Client: What is the starting design, and how does it sit?

The target is the aspartate carbamoyltransferase regulatory chain from Bacteria candidate phyla: MSESLQKNKLLVTAIKDGTVIDHITAAHALKIIRLLNLADHNKRVTVGLNLPSKTMGLKDLIKVEGRELTEEEIKRVAILAPEATINIIKNYQIAKKFHAEIPDVIEYVVVCPNPICITNNENMDSKFIVKKEKNNIKLKCWYCEKTFPQEEIRDYKNN

The binder is an 89-residue minibinder: QSFRFSPELRIFRLSDRSFIIIFNGKDIFAEFNDDDELRFSSDQKISLDEVLEILEELSKRLKFSAFLIVFELENGNKYYLKVSALRRQ

Backbone model:
């Protein structure tokens, strides 16, 4: 069996218990791994980058063995992957399925790109109002009132 | 805890399959072996966050479709990350 076929098997192999995050915005999977510390244990994590998708053009995918995401963690995934499908797997079966939806308000997680924003100069949580524009997401900082495309966000806080 | 993408990350490509990485004052060698597994080695400790930042930048440059992250710890202070790339048709 060729190495190419063996590597494809790793991407599609079923997991006994864990989480599969599909339909991730391309280039966002590694940020999600960092945000949630998904590679923080001795279980396998499989990441697909730039996979073809009929609806998204390109997508990322994450498979985490032995880790069931909490509802709070799923909300954080939605910030970076608002179209994602999150499948909780137990005993080789989908036990729960969530469709990510970016919340109308994001607190704490996003660092304001404006360096003079009070949230970057005081010990306080950030707050952003989410604006959905056709195929784009923009974030308006509650405090400095500046609006940024989601792509301009470079920094995130994890727990 | 927070994380930030570091501007101090520098990657020097030695060949199609090998790289020298300068990050946080550390010299890190990365090389694909015959099984297309990307291995990192250094005489200095490399944190998981540092490995993930390196992978994010390398994925932009290497244009690979997928990889497997498996953390294998050897005795001492060296980490190896197994990364497998899938070819696109």
């Amino acid at each position: 069996m060729s190495e190419s076929l063996q590597k494809n098997k790793l991407l599609v192999t079923a997991i006994k218990d864990g989480t599969v995050i599909d339909h991730i915005t391309a280039a966002h999977a590694l940020k999600i791994i960092r945000l949630l510390n998904l590679a923080d244990h001795n279980k396998r994590v499989t990441v697909g980058l730039n996979l073809p998708s009929k609806t998204m053009g390109l997508k990322d995918l994450i498979k985490v063995e032995g880790r069931e995401l909490t509802e709070e963690e799923i909300k954080r995934v939605a910030i970076l992957a608002p179209e994602a499908t999150i499948n909780i797997i137990k005993n080789y079966q989908i036990a729960k399925k969530f469709h990510a939806e970016i919340p109308d308000v994001i607190e704490y997680v996003v660092v304001c790109p404006n360096p003079i924003c009070i949230t970057n100069n005081e010990n306080m949580d950030s707050k952003f109002i989410v604006k959905k524009e056709k195929n784009n997401i923009k974030l308006k900082c509650w405090y400095c009132e500046k609006t940024f495309p989601q792509e301009e966000i470079r920094d995130y806080k994890n727990n | 805890q927070s994380f930030r993408f570091s501007p101090e990350l520098r990657i020097f490509r030695l060949s199609d399959r090998s790289f020298i990485i300068i990050f946080n004052g550390k010299d890190i060698f990365a090389e694909f072996n015959d099984d297309d597994e990307l291995r990192f080695s250094s005489d200095q400790k490399i944190s998981l966050d540092e490995v993930l930042e390196i992978l994010e930048e390398l994925s932009k440059r290497l244009k690979f479709s997928a990889f497997l992250i498996v953390f294998e710890l050897e005795n001492g202070n060296k980490y190896y990350l197994k990364v497998s790339a899938l070819r696109r048709q």

Consultant: The binder's first helix lies against target Lys31, Ile33, Arg34 and Ala39, its fifth strand meets target Thr46 and Leu49, and its N-terminus pairs with the target's C-terminal tail. Every structure here, and every gain, loss or lack of change, is computed rather than measured.

Client: What does I69V do in the fifth strand?

Consultant: It is predicted to be neutral. Binder Ile69 only grazes target Val45 and Val47, while valine makes a backbone hydrogen bond with Val47. That brings no clear advantage, so the starting design remains the running best.

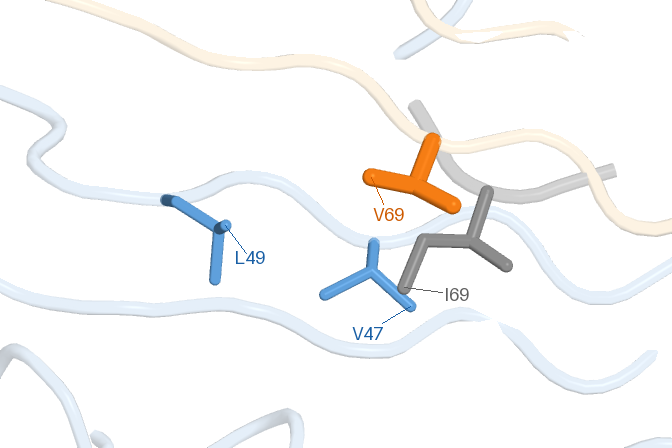
I69V near target Val47 and Leu49, with the old binder overlaid on the new pose, the old side chain gray, the new one orange and target residues blue. The close-ups each come from a single predicted structure, whose polar contacts are dashed; the text follows the consensus of the predictions, so the two can differ.

Client: And F64D, in the loop before that strand?

Consultant: The predicted gain is large, and this mutant becomes the running best. Binder Phe64 hardly reaches target Asn50, and aspartate has no steady partner. Contacts shift elsewhere, with binder Ser59 now meeting target Leu49 and Asn50. Replacing a poorly used hydrophobic ring may favor a different seating, but local contacts do not explain the gain.

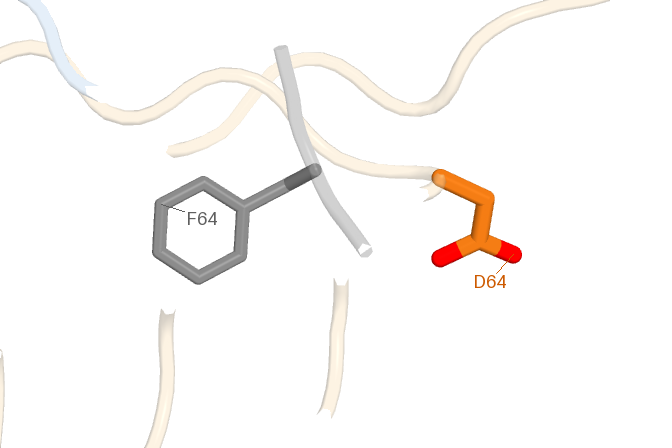
F64D, with the old binder overlaid on the new pose and no target residue close enough to draw.

Client: What about adding V70E/L73K?

Consultant: The modelled interface improves, and both substitutions join F64D in the running best. Binder Leu73 only skims the target's Asp40 to Asn42 loop, whereas lysine forms a salt bridge with Asp40 and a backbone hydrogen bond with His41. Binder position 70 goes from resting on target Arg44 to brushing it. The new charge pair is a plausible reason, though neither substitution is isolated.

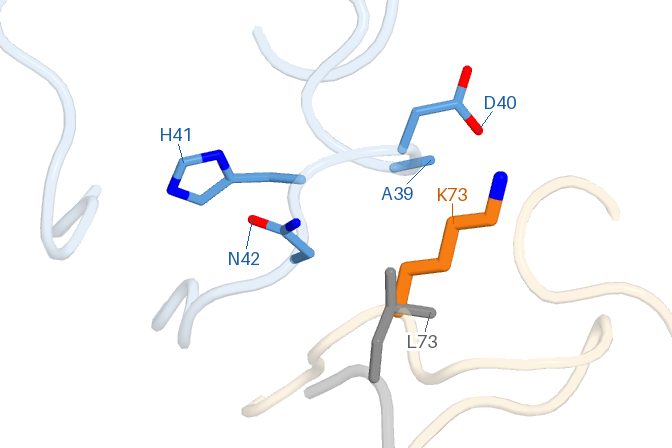
L73K beside target Ala39, Asp40, His41 and Asn42.

Client: How does I69A/E72D compare with that?

Consultant: Predicted affinity falls. In the running best, binder Ile69 nestles against target Leu30, Val47 and Leu49; alanine keeps only the backbone bond to Val47. The shorter Asp72 also gives up binder Glu72's salt bridge with target Arg44. Either loss could be responsible.

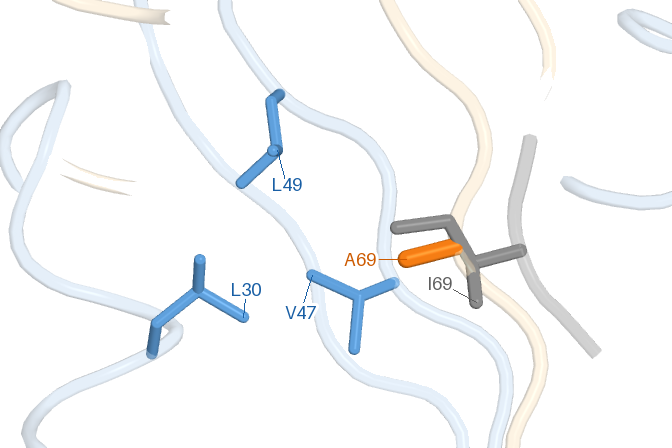
I69A with target Leu30, Val47 and Leu49.

Client: What happens with L68I?

Consultant: The predicted effect is neutral, so it is not kept. Binder Leu68 touches target Leu11, and isoleucine reaches Leu10 as well. These similarly sized hydrophobic side chains seem to serve equally.

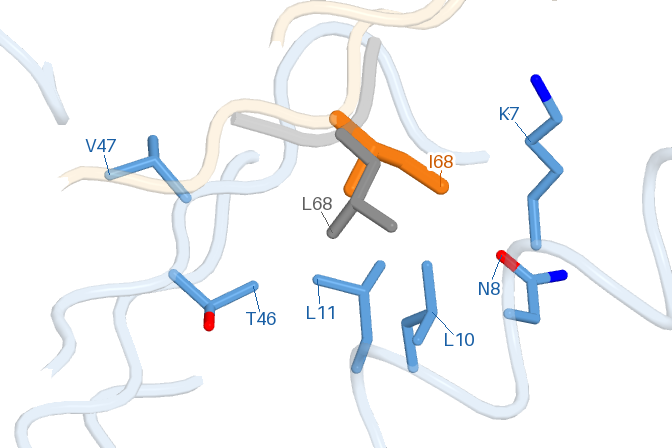
L68I amid target Lys7, Asn8, Leu10, Leu11, Thr46 and Val47.

Client: And L52F/Y80V?

Consultant: Predicted affinity holds steady. In the binder's helix, phenylalanine settles against target Leu30 and Ile33, which Leu52 scarcely reaches. In its sixth strand, valine loses Tyr80's contact with target Arg44. The two may cancel, or neither may matter much.

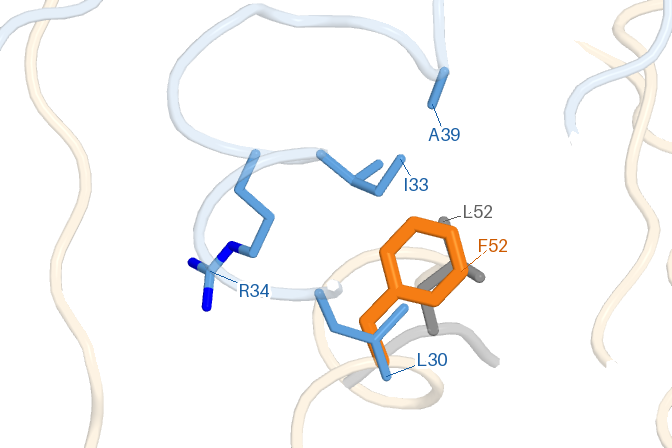
L52F facing target Leu30, Ile33, Arg34 and Ala39.

Client: What does I69W/K73T do?

Consultant: The modelled interface deteriorates sharply, and the binder cannot be placed reliably. Tryptophan may be too bulky for binder Ile69's place among target Leu30, Val47 and Leu49, and threonine lacks Lys73's charge for pairing with target Asp40. Without a dependable structure, both ideas are conjecture.

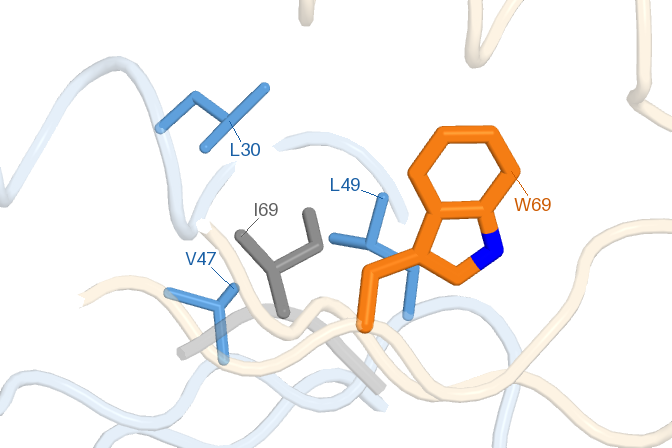
I69W with target Leu30, Val47 and Leu49.

Client: How about F67S?

Consultant: It brings a large predicted loss. Like binder Phe67, serine touches target Leu49 and bonds to its backbone, but the binder's helix loses contact with target Ala27, Leu49 and Asn50. The ring may bury hydrophobic surface and support the helix in a way a small polar side chain cannot.

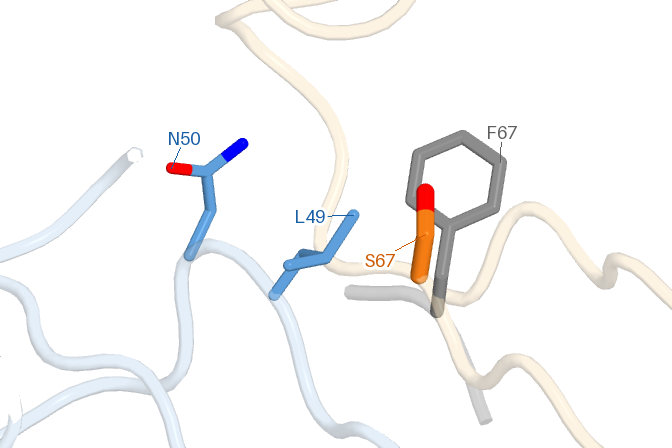
F67S beside target Leu49 and Asn50.

Client: And E70S/E72D?

Consultant: The predicted effect is negative. Binder position 70 makes only glancing contact before and after. Asp72 retains the salt bridge with target Arg44 this time, but loses binder Glu72's close fit along target Asn42 to Arg44. Shorter reach at 72 or lost charge at 70 could account for it.

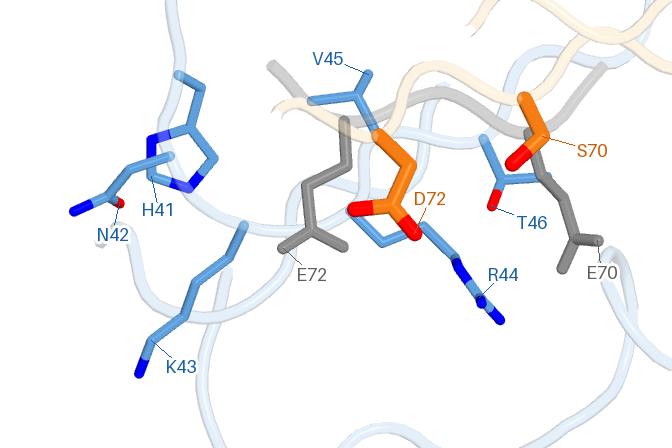
E70S/E72D along target His41 to Thr46.

Client: What comes of K73R?

Consultant: No real change is predicted, and lysine stays. Binder Arg73 preserves the salt bridge with target Asp40 and the backbone bond with His41, adding a hydrogen bond to Ala39's backbone. Either long, positive side chain appears sufficient.

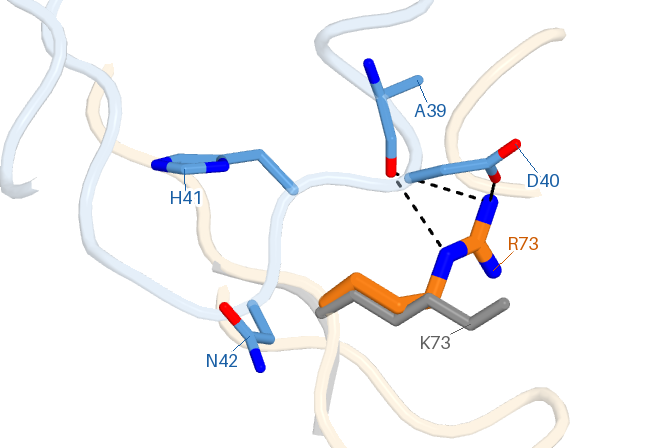
K73R next to target Ala39, Asp40, His41 and Asn42.

Client: What about E56L/A66L?

Consultant: The pair is predicted to be neutral. Binder Leu56 trades glutamate's salt bridge with target Lys31 for contact with Ala27, while still touching Leu30. Binder Leu66 reaches target Leu51, which alanine only brushes. The extra hydrophobic contact earns no net advantage.

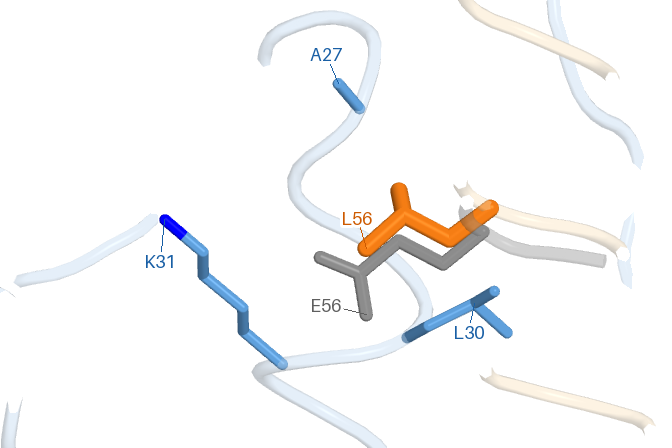
E56L near target Ala27, Leu30 and Lys31.

Client: And L55F/E56K?

Consultant: Predicted affinity falls steeply. Binder Phe55 presses on target Leu49, which leucine hardly touches. Binder Lys56 still meets target Leu30, but replaces the salt bridge to Lys31 with a like charge. Repulsion or crowding by the ring could be the cause, and this mutant cannot separate them.

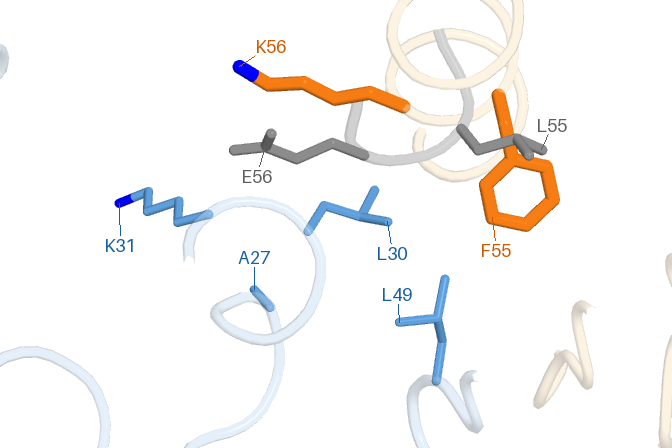
L55F/E56K with target Ala27, Leu30, Lys31 and Leu49.

Client: What does F67P do?

Consultant: It is predicted to be strongly deleterious, with no trustworthy placement of the binder. Proline removes binder Phe67's ring and also the backbone NH used in strand pairing, so it probably disrupts the pairing with target Leu49.

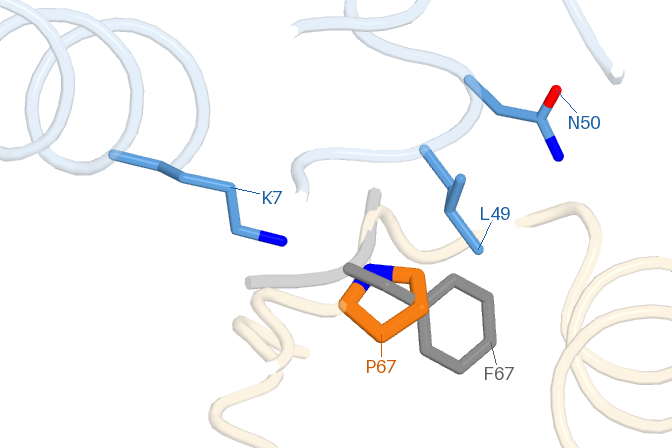
F67P with target Lys7, Leu49 and Asn50.

Client: How does I69V fare on the present running best?

Consultant: The predicted effect is again neutral. Valine keeps the backbone bond with target Val47, though it lacks binder Ile69's close contact with target Leu30, Val47 and Leu49. A slightly smaller branched side chain seems acceptable.

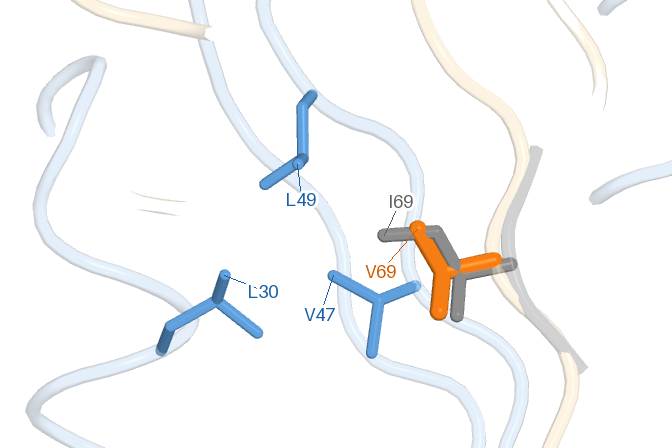
I69V against target Leu30, Val47 and Leu49.

Client: What about D49W in the binder's helix?

Consultant: The modelled interface rates about the same, so aspartate stays. Binder Asp49 only skims target Ala39, while tryptophan spreads across Leu30, Ile33, Arg34 and Ala39. The contacts do not explain why so much added coverage brings no gain.

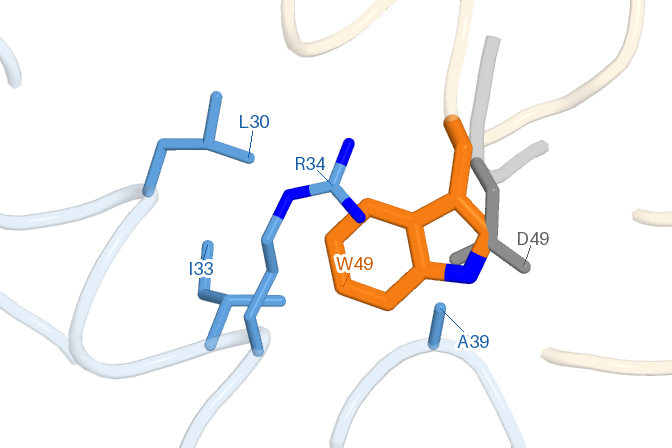
D49W facing target Leu30, Ile33, Arg34 and Ala39.

Client: And E70A alone?

Consultant: That gives a predicted loss. Binder Glu70 lightly touches target Arg44, Val45 and Thr46, and alanine no longer reaches Arg44. Other contacts shift too, including the loss of binder Phe71's with target Leu38. Glutamate may offer a loose attraction to Arg44, which would also fit the E70S/E72D result.

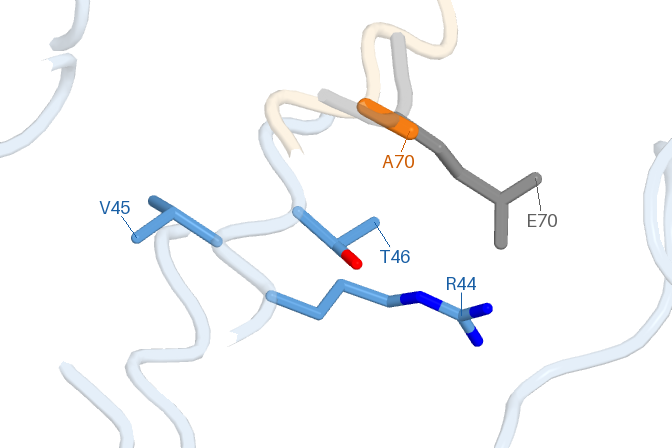
E70A beside target Arg44, Val45 and Thr46.

Client: What happens with E56S?

Consultant: Predicted affinity is essentially unchanged. Binder Ser56 keeps the contact with target Leu30 and gives up the salt bridge with Lys31. That bridge therefore looks dispensable, and its loss alone is unlikely to explain L55F/E56K.

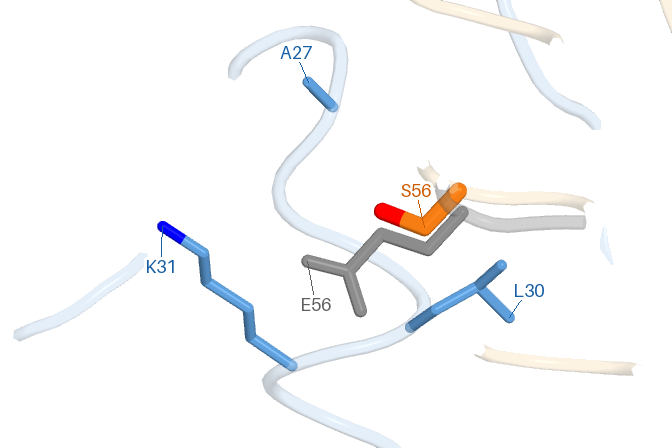
E56S near target Ala27, Leu30 and Lys31.

Client: And F67Q/E72T?

Consultant: The predicted effect is strongly negative. Binder Gln67 still touches target Leu49 and bonds to its backbone, but lacks the aromatic ring. Binder Thr72 retains contact with target Lys43 while losing Asn42 and the salt bridge with Arg44. Both may contribute, although F67S suggests that losing the ring could be enough.

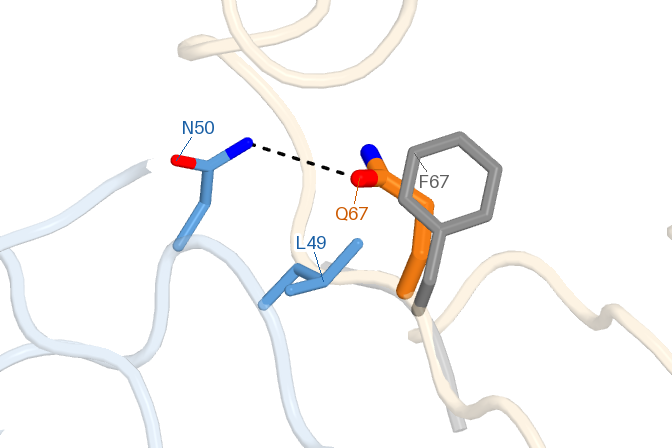
F67Q beside target Leu49 and Asn50.

Client: Which design is best overall?

Consultant: The one carrying F64D/V70E/L73K, a large predicted gain over the start, with a confidently modelled interface.

Its sequence is: QSFRFSPELRIFRLSDRSFIIIFNGKDIFAEFNDDDELRFSSDQKISLDEVLEILEELSKRLKDSAFLIEFEKENGNKYYLKVSALRRQ

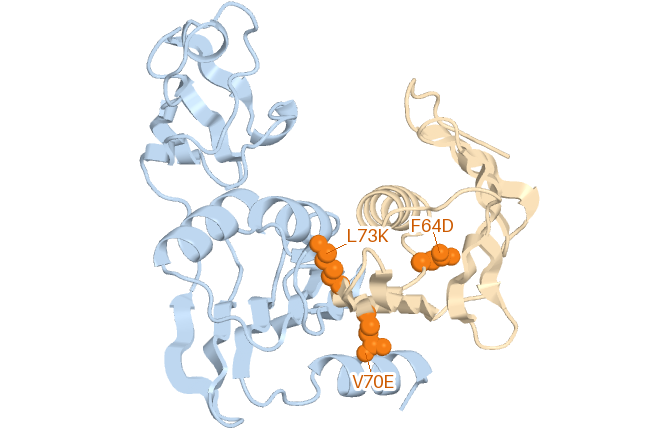
The whole final complex, with the target pale blue, the binder pale orange and side chains that differ from the start as orange spheres.

Client: So what does this target want from a binder?

Consultant: The predictions favor a strand that pairs backbone to backbone with the target's, with binder Phe67, Ile69 and Phe71 opposite target Leu49, Val47 and Val45. They favor keeping phenylalanine at 67 and a medium, branched hydrophobic side chain at 69. Binder Phe71 covers target Ile33, Leu38 and Ala39, though no mutant tests it.

At the strand's end they favor complementary charge: lysine or arginine at binder 73 for target Asp40, and glutamate at 70 and probably 72 near target Arg44. In the preceding binder loop, aspartate at 64 is preferred to phenylalanine despite having no steady partner.

The binder's helix tolerates serine at 56 and tryptophan at 49, but extra hydrophobic contact there brings no predicted gain. The predictions argue against proline or polar residues at binder 67, and against alanine at 70. On the weaker evidence of paired substitutions, they also discourage alanine or tryptophan at 69, shorter side chains at 72, threonine at 73, and phenylalanine at 55 combined with a positive charge at 56 facing target Lys31.